How do you grip a protein surface built largely from leucine, isoleucine, valine and proline? These side chains offer no hydrogen bonds, so a binder has to match their shape and find its polar partners in exposed backbone and in the polar residues nearby. That is the problem posed by this mostly helical site on a MarR family winged helix-turn-helix transcriptional regulator from Pseudomonadota.

Target sequence: MDWQRQLNVLLKPLGLTQPQFAILAVCGWLTRDCEQITQHSIANFTGMDRMHISQIVSRLERDGLIEKRIDPQDQRANLLSLSKEGLAQLRIAMPVVEAFDTAFFVKTASRD

Starting nanobody: AVQLQASGGGFVQPGGSLRLSCAASGFTSSIYMVGWFRQAPGKEREFVSAIYWDTGLTYYADSVKGRFTISRDNSKNTVYLQMNSLRAEDTATYYCAAAKKPSILRPSNFDYWGQGTQVTVSS

Folding the sequences together gives this model.
Amino acid sequence: MDWQRQLNVLLKPLGLTQPQFAILAVCGWLTRDCEQITQHSIANFTGMDRMHISQIVSRLERDGLIEKRIDPQDQRANLLSLSKEGLAQLRIAMPVVEAFDTAFFVKTASRD
Amino acid sequence: AVQLQASGGGFVQPGGSLRLSCAASGFTSSIYMVGWFRQAPGKEREFVSAIYWDTGLTYYADSVKGRFTISRDNSKNTVYLQMNSLRAEDTATYYCAAAKKPSILRPSNFDYWGQGTQVTVSS
């Protein structure tokens, strides 16, 4: 069992899967400079499959964590943003994930 | 059905501490998570902290992290919120709530609610 499995244990009580958390975190990172983003932006940043991103984003929107708006300059594209609740949930989850990553990498480094 | 009884509120000076208690009774085996929410006058009820009933994993709102500690006493079916370094903005009615399933930590996802206990922090 590895990093991904242990991370899912921490996220499950928050109602999040690891891919959902990853997309929320990427959205938070990409919008830190007050920019609007698209699913294309997420795909370029992550290298993830566009259909998979679309499915995750749709679930996050259904849960009220991400908001979609039609891009007024390109009606075939949606602008994405974290909702107030999406940002709040990310802020609850991020410290737990960061603490886990820190402990995991320290433990791995000390073995080698 | 689960019954929740919150207690331990009071009046305290800034920088002080209080410990809230949430006693659970009834079908407590149905509890997945217990959380604390708070509501100041004229504001919406907001998440404070939660504990996963099974493993004791804990979660905190950004505004209280490092100052508040949630814990559980399994022998008493009681959850505690230790509140240290209290500030005026912590003044609110505090509610404990229980959820039956994993969920986003918002009030609408919690199934059982205790009566509120008042916390007042004033200089």

All structures and binding effects here come from computation, not experiment. Residues are numbered sequentially along each chain, not by an antibody scheme. Each variant is made from, and compared with, the best design so far, called the baseline.

At the start, the nanobody's Y32, M33, Y52, Y59 and P102 gather around target P13. Its Y59 and L105 both touch target L14 and I92, while its R106 makes polar contacts with target D63 and E85.

## Variant 1: L57G/P102G

L57G/P102G comes out behind in the prediction. In the baseline, L57 of CDR2 rests on target L10, and P102 of CDR3 on target K12 and P13. The variant cannot be placed reliably. Glycine removes packing surface and loosens loops, which could hurt at either position.

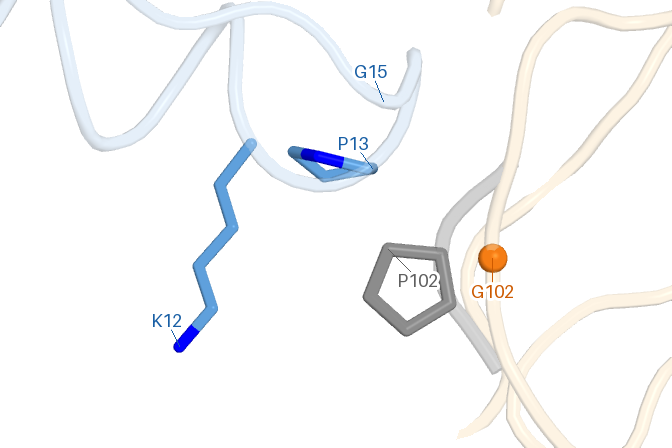
P102G laid onto the baseline pose near target K12, P13 and G15, with the old side chain in gray, the new residue in orange and the target's residues in blue. These views use one predicted model apiece and draw its polar contacts as dashes; the description keeps to bonds found in a majority of the models.

## Variant 2: S103F/R106E

The prediction puts S103F/R106E behind. Binder S103 only grazes the target, whereas R106 hydrogen-bonds to the backbone of target D63 and forms a salt bridge with E85. No dependable pose remains. Glutamate may repel E85, and phenylalanine may be too large for its spot.

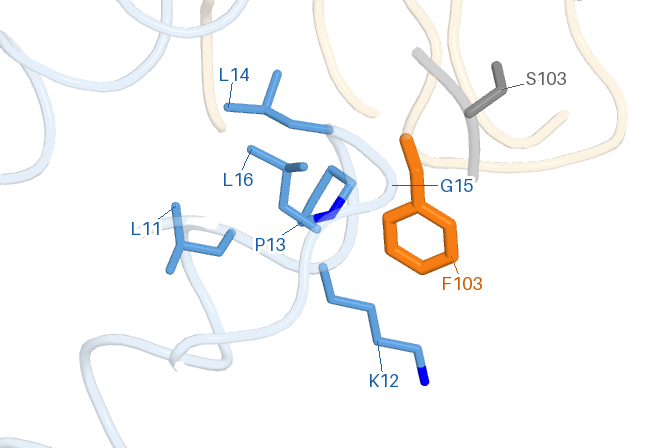
S103F laid onto the baseline pose beside target residues L11 through L16.

## Variant 3: I104V

I104V comes out about level, and isoleucine stays. The shorter valine still packs against target L65 and Q89, giving up contact with G15 while gaining a backbone hydrogen bond with L14. Either branched, nonpolar side chain seems to serve.

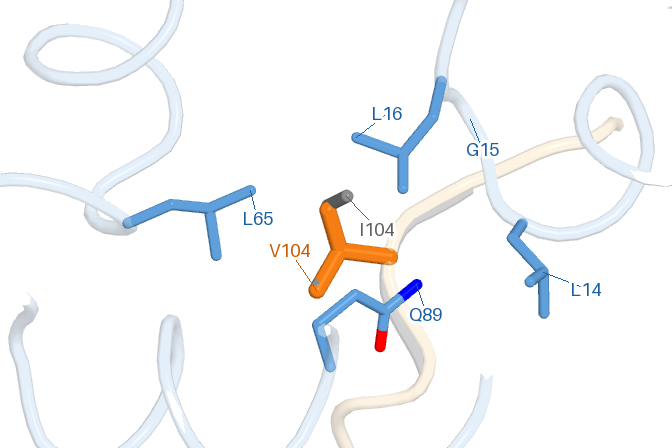
I104V among target L14, G15, L65 and Q89.

## Variant 4: T58P/S103G

T58P/S103G comes out ahead in the prediction and becomes the baseline. Where serine brushed target P13, L14, G15 and Q89, G103 makes a backbone-to-backbone hydrogen bond with P13. Losing the side chain plausibly lets CDR3 settle closer. In CDR2, T58 hardly reached target V96 and P58 has no lasting contact, but proline might stiffen the segment, so the credit cannot be assigned.

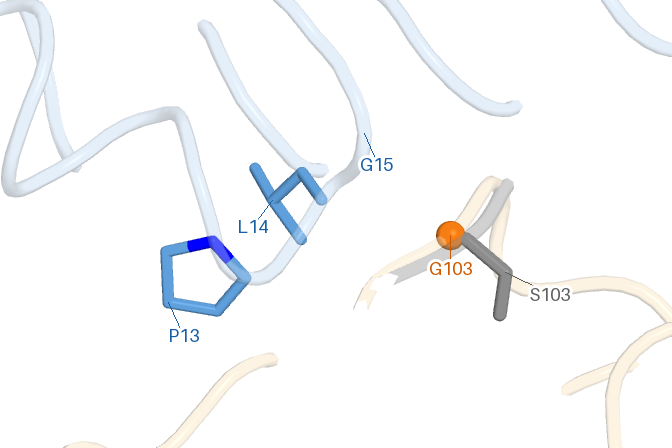
S103G next to target P13, L14 and G15.

## Variant 5: Y32I

Y32I falls far behind in the prediction. The CDR1 tyrosine lies against target P13, and with isoleucine there is no convincing pose. Flat aromatic rings pack well on proline, and a branched side chain probably cannot reproduce that fit.

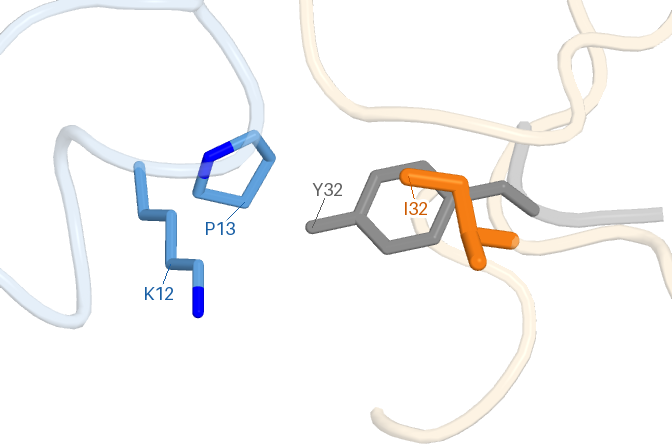
Y32I beside target K12 and P13.

## Variant 6: A99R/G103V

With A99R/G103V, the design comes out behind, and its modelled pose changes. Binder A99 had no regular partner, but R99 forms a salt bridge with target D101. Binder V103 loses glycine's hydrogen bond to target P13 and merely skims T46. A new salt bridge need not be a gain when it belongs to a different arrangement.

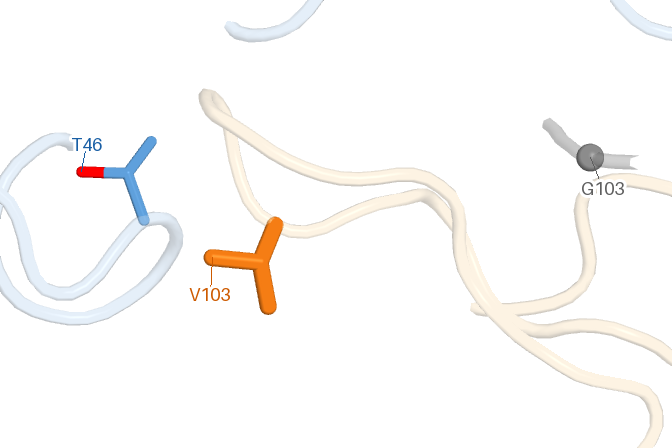
G103V near target T46, with the old binder laid onto the new pose.

## Variant 7: Y52R/I104N

Y52R/I104N lands far behind in the prediction. Binder Y52 had packed on target P13, and I104 on target L65 and Q89; now the placement is uncertain. Both mutations put strongly polar groups at packing positions, and either could be responsible.

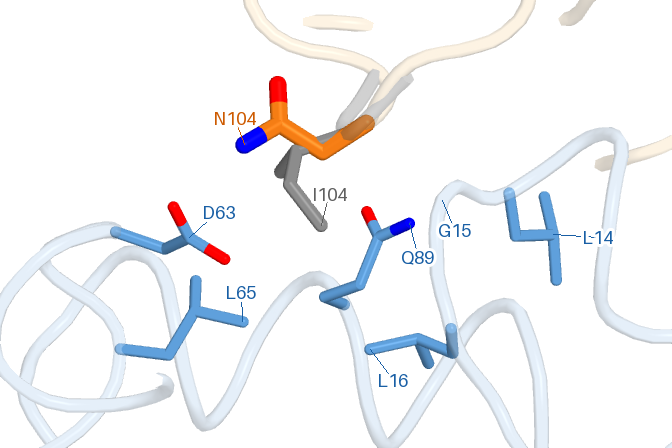
I104N laid onto the baseline pose near target L14, D63, L65 and Q89.

## Variant 8: I104S/L105A

The prediction leaves I104S/L105A far behind. Next to binder I104, L105 sits on target L14 and I92, with a backbone hydrogen bond to Q89. Shrinking both side chains strips much of CDR3's nonpolar surface, a likely reason that no clear pose emerges.

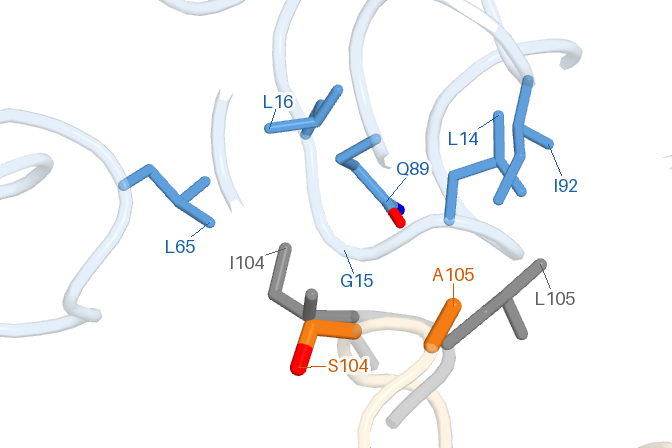
I104S/L105A laid onto the baseline pose by target L14, L65, Q89 and I92.

## Variant 9: Y32I/Y59S

Y32I/Y59S comes out far behind, with no trustworthy predicted pose. One lost ring had covered target P13, and the other, Y59, had spanned target P13, L14, I92 and V96. Serine is unlikely to fill that space, but Y32I is so costly alone that the effect of Y59S is hidden.

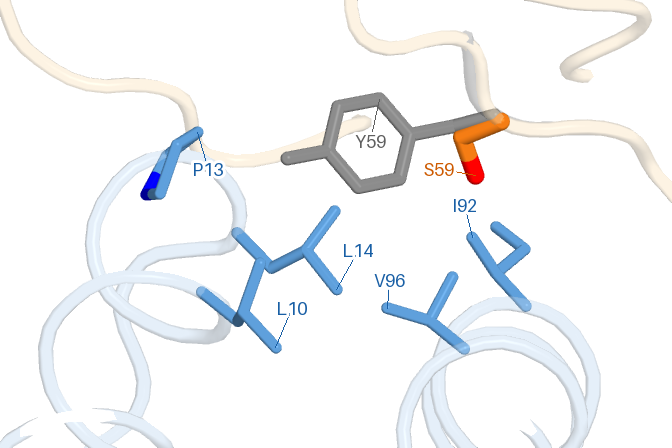
Y59S laid onto the baseline pose facing target L10, P13, L14, I92 and V96.

## Variant 10: L105H

L105H drops far behind in the prediction. Leucine's packing on target L14 and I92 gives way to an unresolved interface. Histidine is of broadly similar size but flat and polar, which probably suits these aliphatic partners poorly.

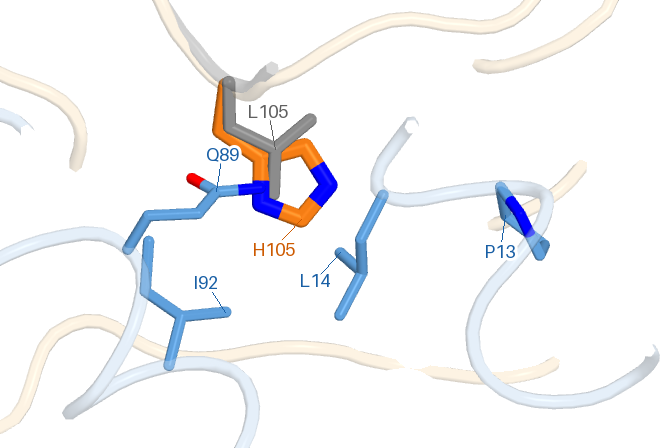
L105H laid onto the baseline pose near target P13, L14, Q89 and I92.

## Variant 11: M33I/P102L

For M33I/P102L, the prediction is far behind the baseline. Binder M33 and P102 both touch target P13, with P102 also reaching K12, and the variant has no reliable placement. Both replacements are still nonpolar, so shape or loop conformation is the likelier problem.

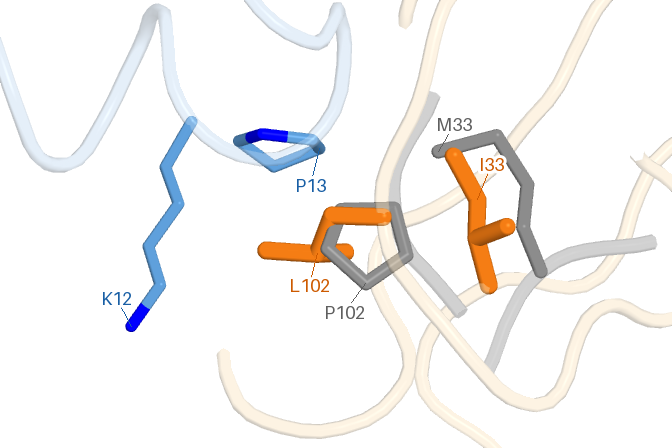
M33I/P102L around target K12 and P13.

## Variant 12: V34M/P102Q

V34M/P102Q moves ahead in the prediction, and both mutations join the baseline. Binder Q102 packs on target K12 and P13 just as proline did, and neither residue at binder position 34 keeps contact with the target. The contacts do not explain the gain.

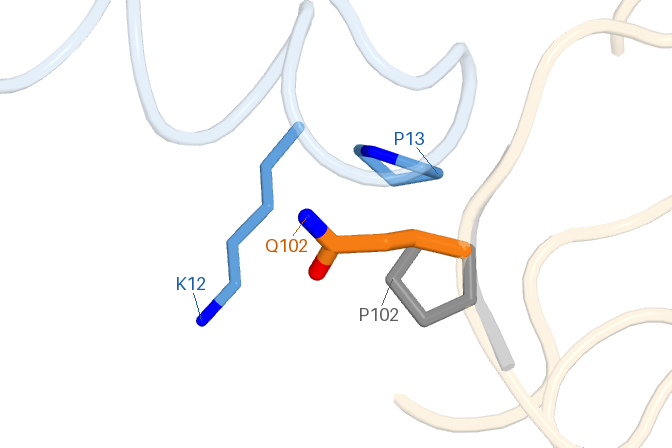
P102Q alongside target K12 and P13.

## Variant 13: G103D

G103D comes out far behind in the prediction. Aspartate only grazes target P13, L14 and G15, and the backbone hydrogen bond to P13 disappears. Binder Y32 also loses its contact with P13, while I104 picks up target D63. This suggests that a side chain here shifts the loop enough to disturb the surrounding interface.

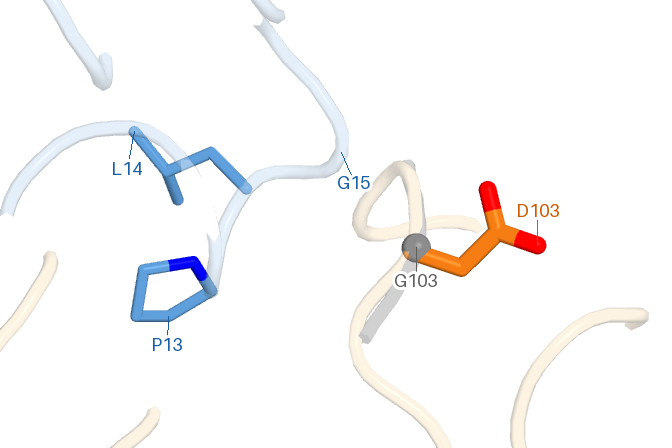
G103D beside target P13, L14 and G15.

## Variant 14: Q102G/L105F

The prediction places Q102G/L105F far behind. Binder F105 keeps leucine's contacts with target L14, I92 and Q89 and adds P13, but G102 scarcely reaches target K12 and P13. Lost packing at 102 or an awkward fit of the larger ring could be to blame.

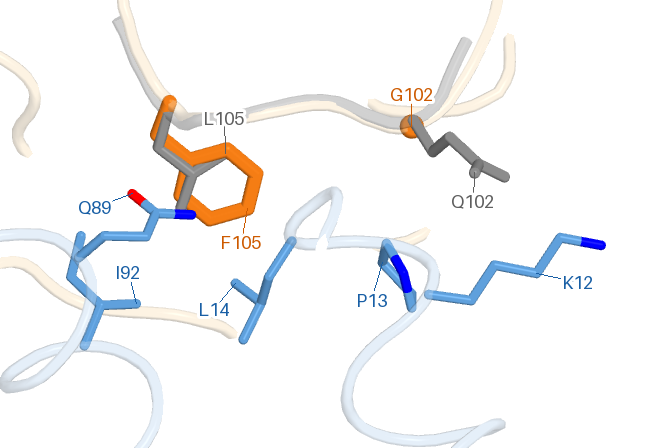
Q102G/L105F with target K12, P13, L14, Q89 and I92.

## Variant 15: I104D

I104D ends up far behind in the prediction. Isoleucine had rested against target L65 and Q89, and aspartate yields no settled pose. Since valine was tolerated, the likely cost is pulling a charge out of water and placing it against a leucine.

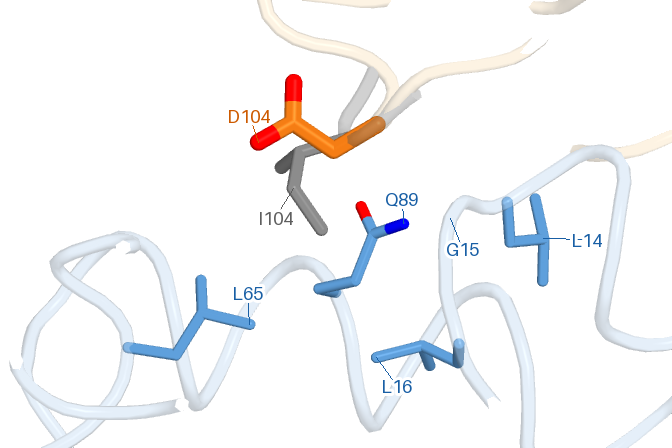
I104D laid onto the baseline pose near target L14, G15, L65 and Q89.

## Variant 16: Y59W/Q102M

Y59W/Q102M trails far behind in the prediction and cannot be placed with confidence. In the baseline, Y59 covers its nonpolar patch and hydrogen-bonds to the backbone of target L10, while Q102 lies on target K12 and P13. Tryptophan may be too bulky, although methionine could contribute.

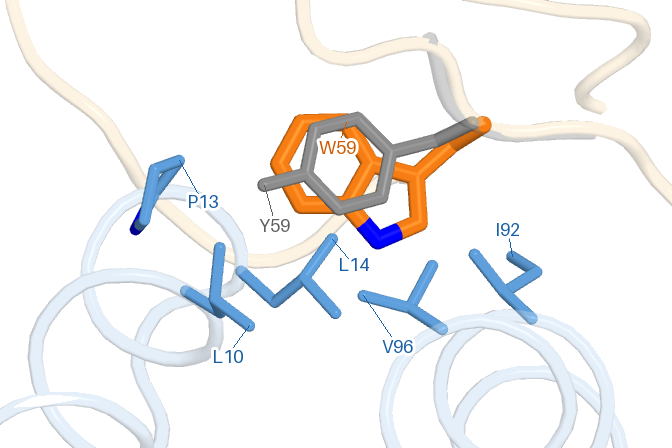
Y59W laid onto the baseline pose among target L10, P13, L14, I92 and V96.

## Variant 17: Y32I/G103N

Y32I/G103N comes out far behind, without a credible modelled pose. Both original residues engage target P13, one through its ring and one through its backbone. Asparagine may crowd the loop, but Y32I alone could account for the result.

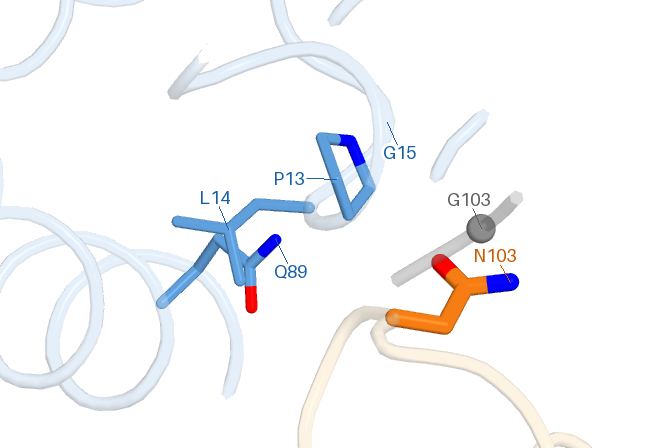
G103N near target P13, L14, G15 and Q89.

## Variant 18: Y59F

Y59F comes out ahead in the prediction and is kept. Phenylalanine retains the packing on target P13, L14, I92 and V96 but gives up the hydrogen bond to the backbone of L10. In such nonpolar surroundings, that bond may not repay the cost of stripping water from the hydroxyl.

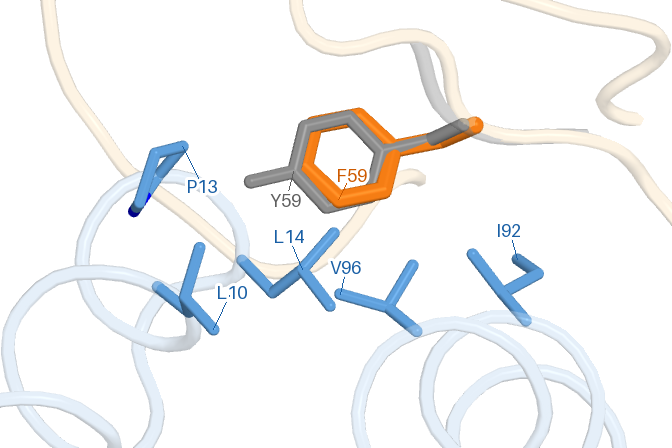
Y59F against target L10, P13, L14, I92 and V96.

## What the predictions favor

The best design is variant 18, which carries V34M/T58P/Y59F/P102Q/S103G. It comes out far ahead of the start in the prediction, with a confidently modelled interface.

Final sequence: AVQLQASGGGFVQPGGSLRLSCAASGFTSSIYMMGWFRQAPGKEREFVSAIYWDTGLPFYADSVKGRFTISRDNSKNTVYLQMNSLRAEDTATYYCAAAKKQGILRPSNFDYWGQGTQVTVSS

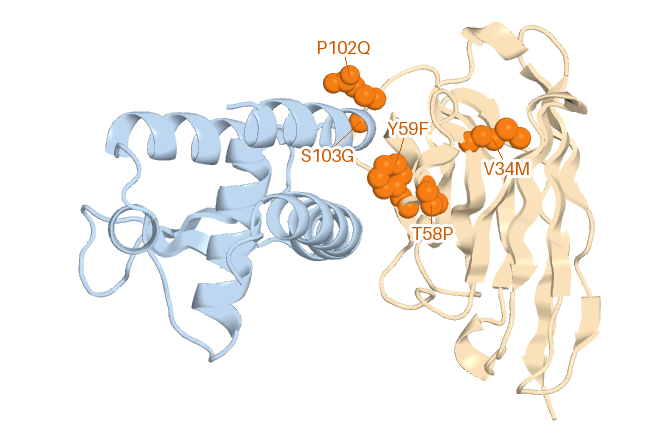
The whole final complex, with the target in pale blue, the binder in pale orange and side chains that differ from the start as orange spheres.

Above all, the predictions favor a close enclosure of target P13, built from binder Y32, M33, Y52, F59 and Q102. Single mutations support keeping tyrosine at 32 and glycine at 103, whose backbone hydrogen-bonds to that proline. Proline and glutamine both fit at 102.

The neighboring nonpolar surface favors phenylalanine at binder position 59, isoleucine or valine at 104, and leucine at 105. Framework residues F47, D62 and K65 add packing on target I92, R91 and P95, respectively, though none was varied. Binder R106 supplies a positive charge for target E85 and a hydrogen bond to the backbone of D63.

The clearest things to avoid in the binder are isoleucine at 32, aspartate at 103 or 104, and histidine at 105. Paired mutations also caution, less firmly, against glycine at 102, tryptophan at 59 and a charge reversal at 106. Overall, the predictions favor well-fitted nonpolar side chains at the center, room for the two backbones to meet, and charge where it has a partner at this site.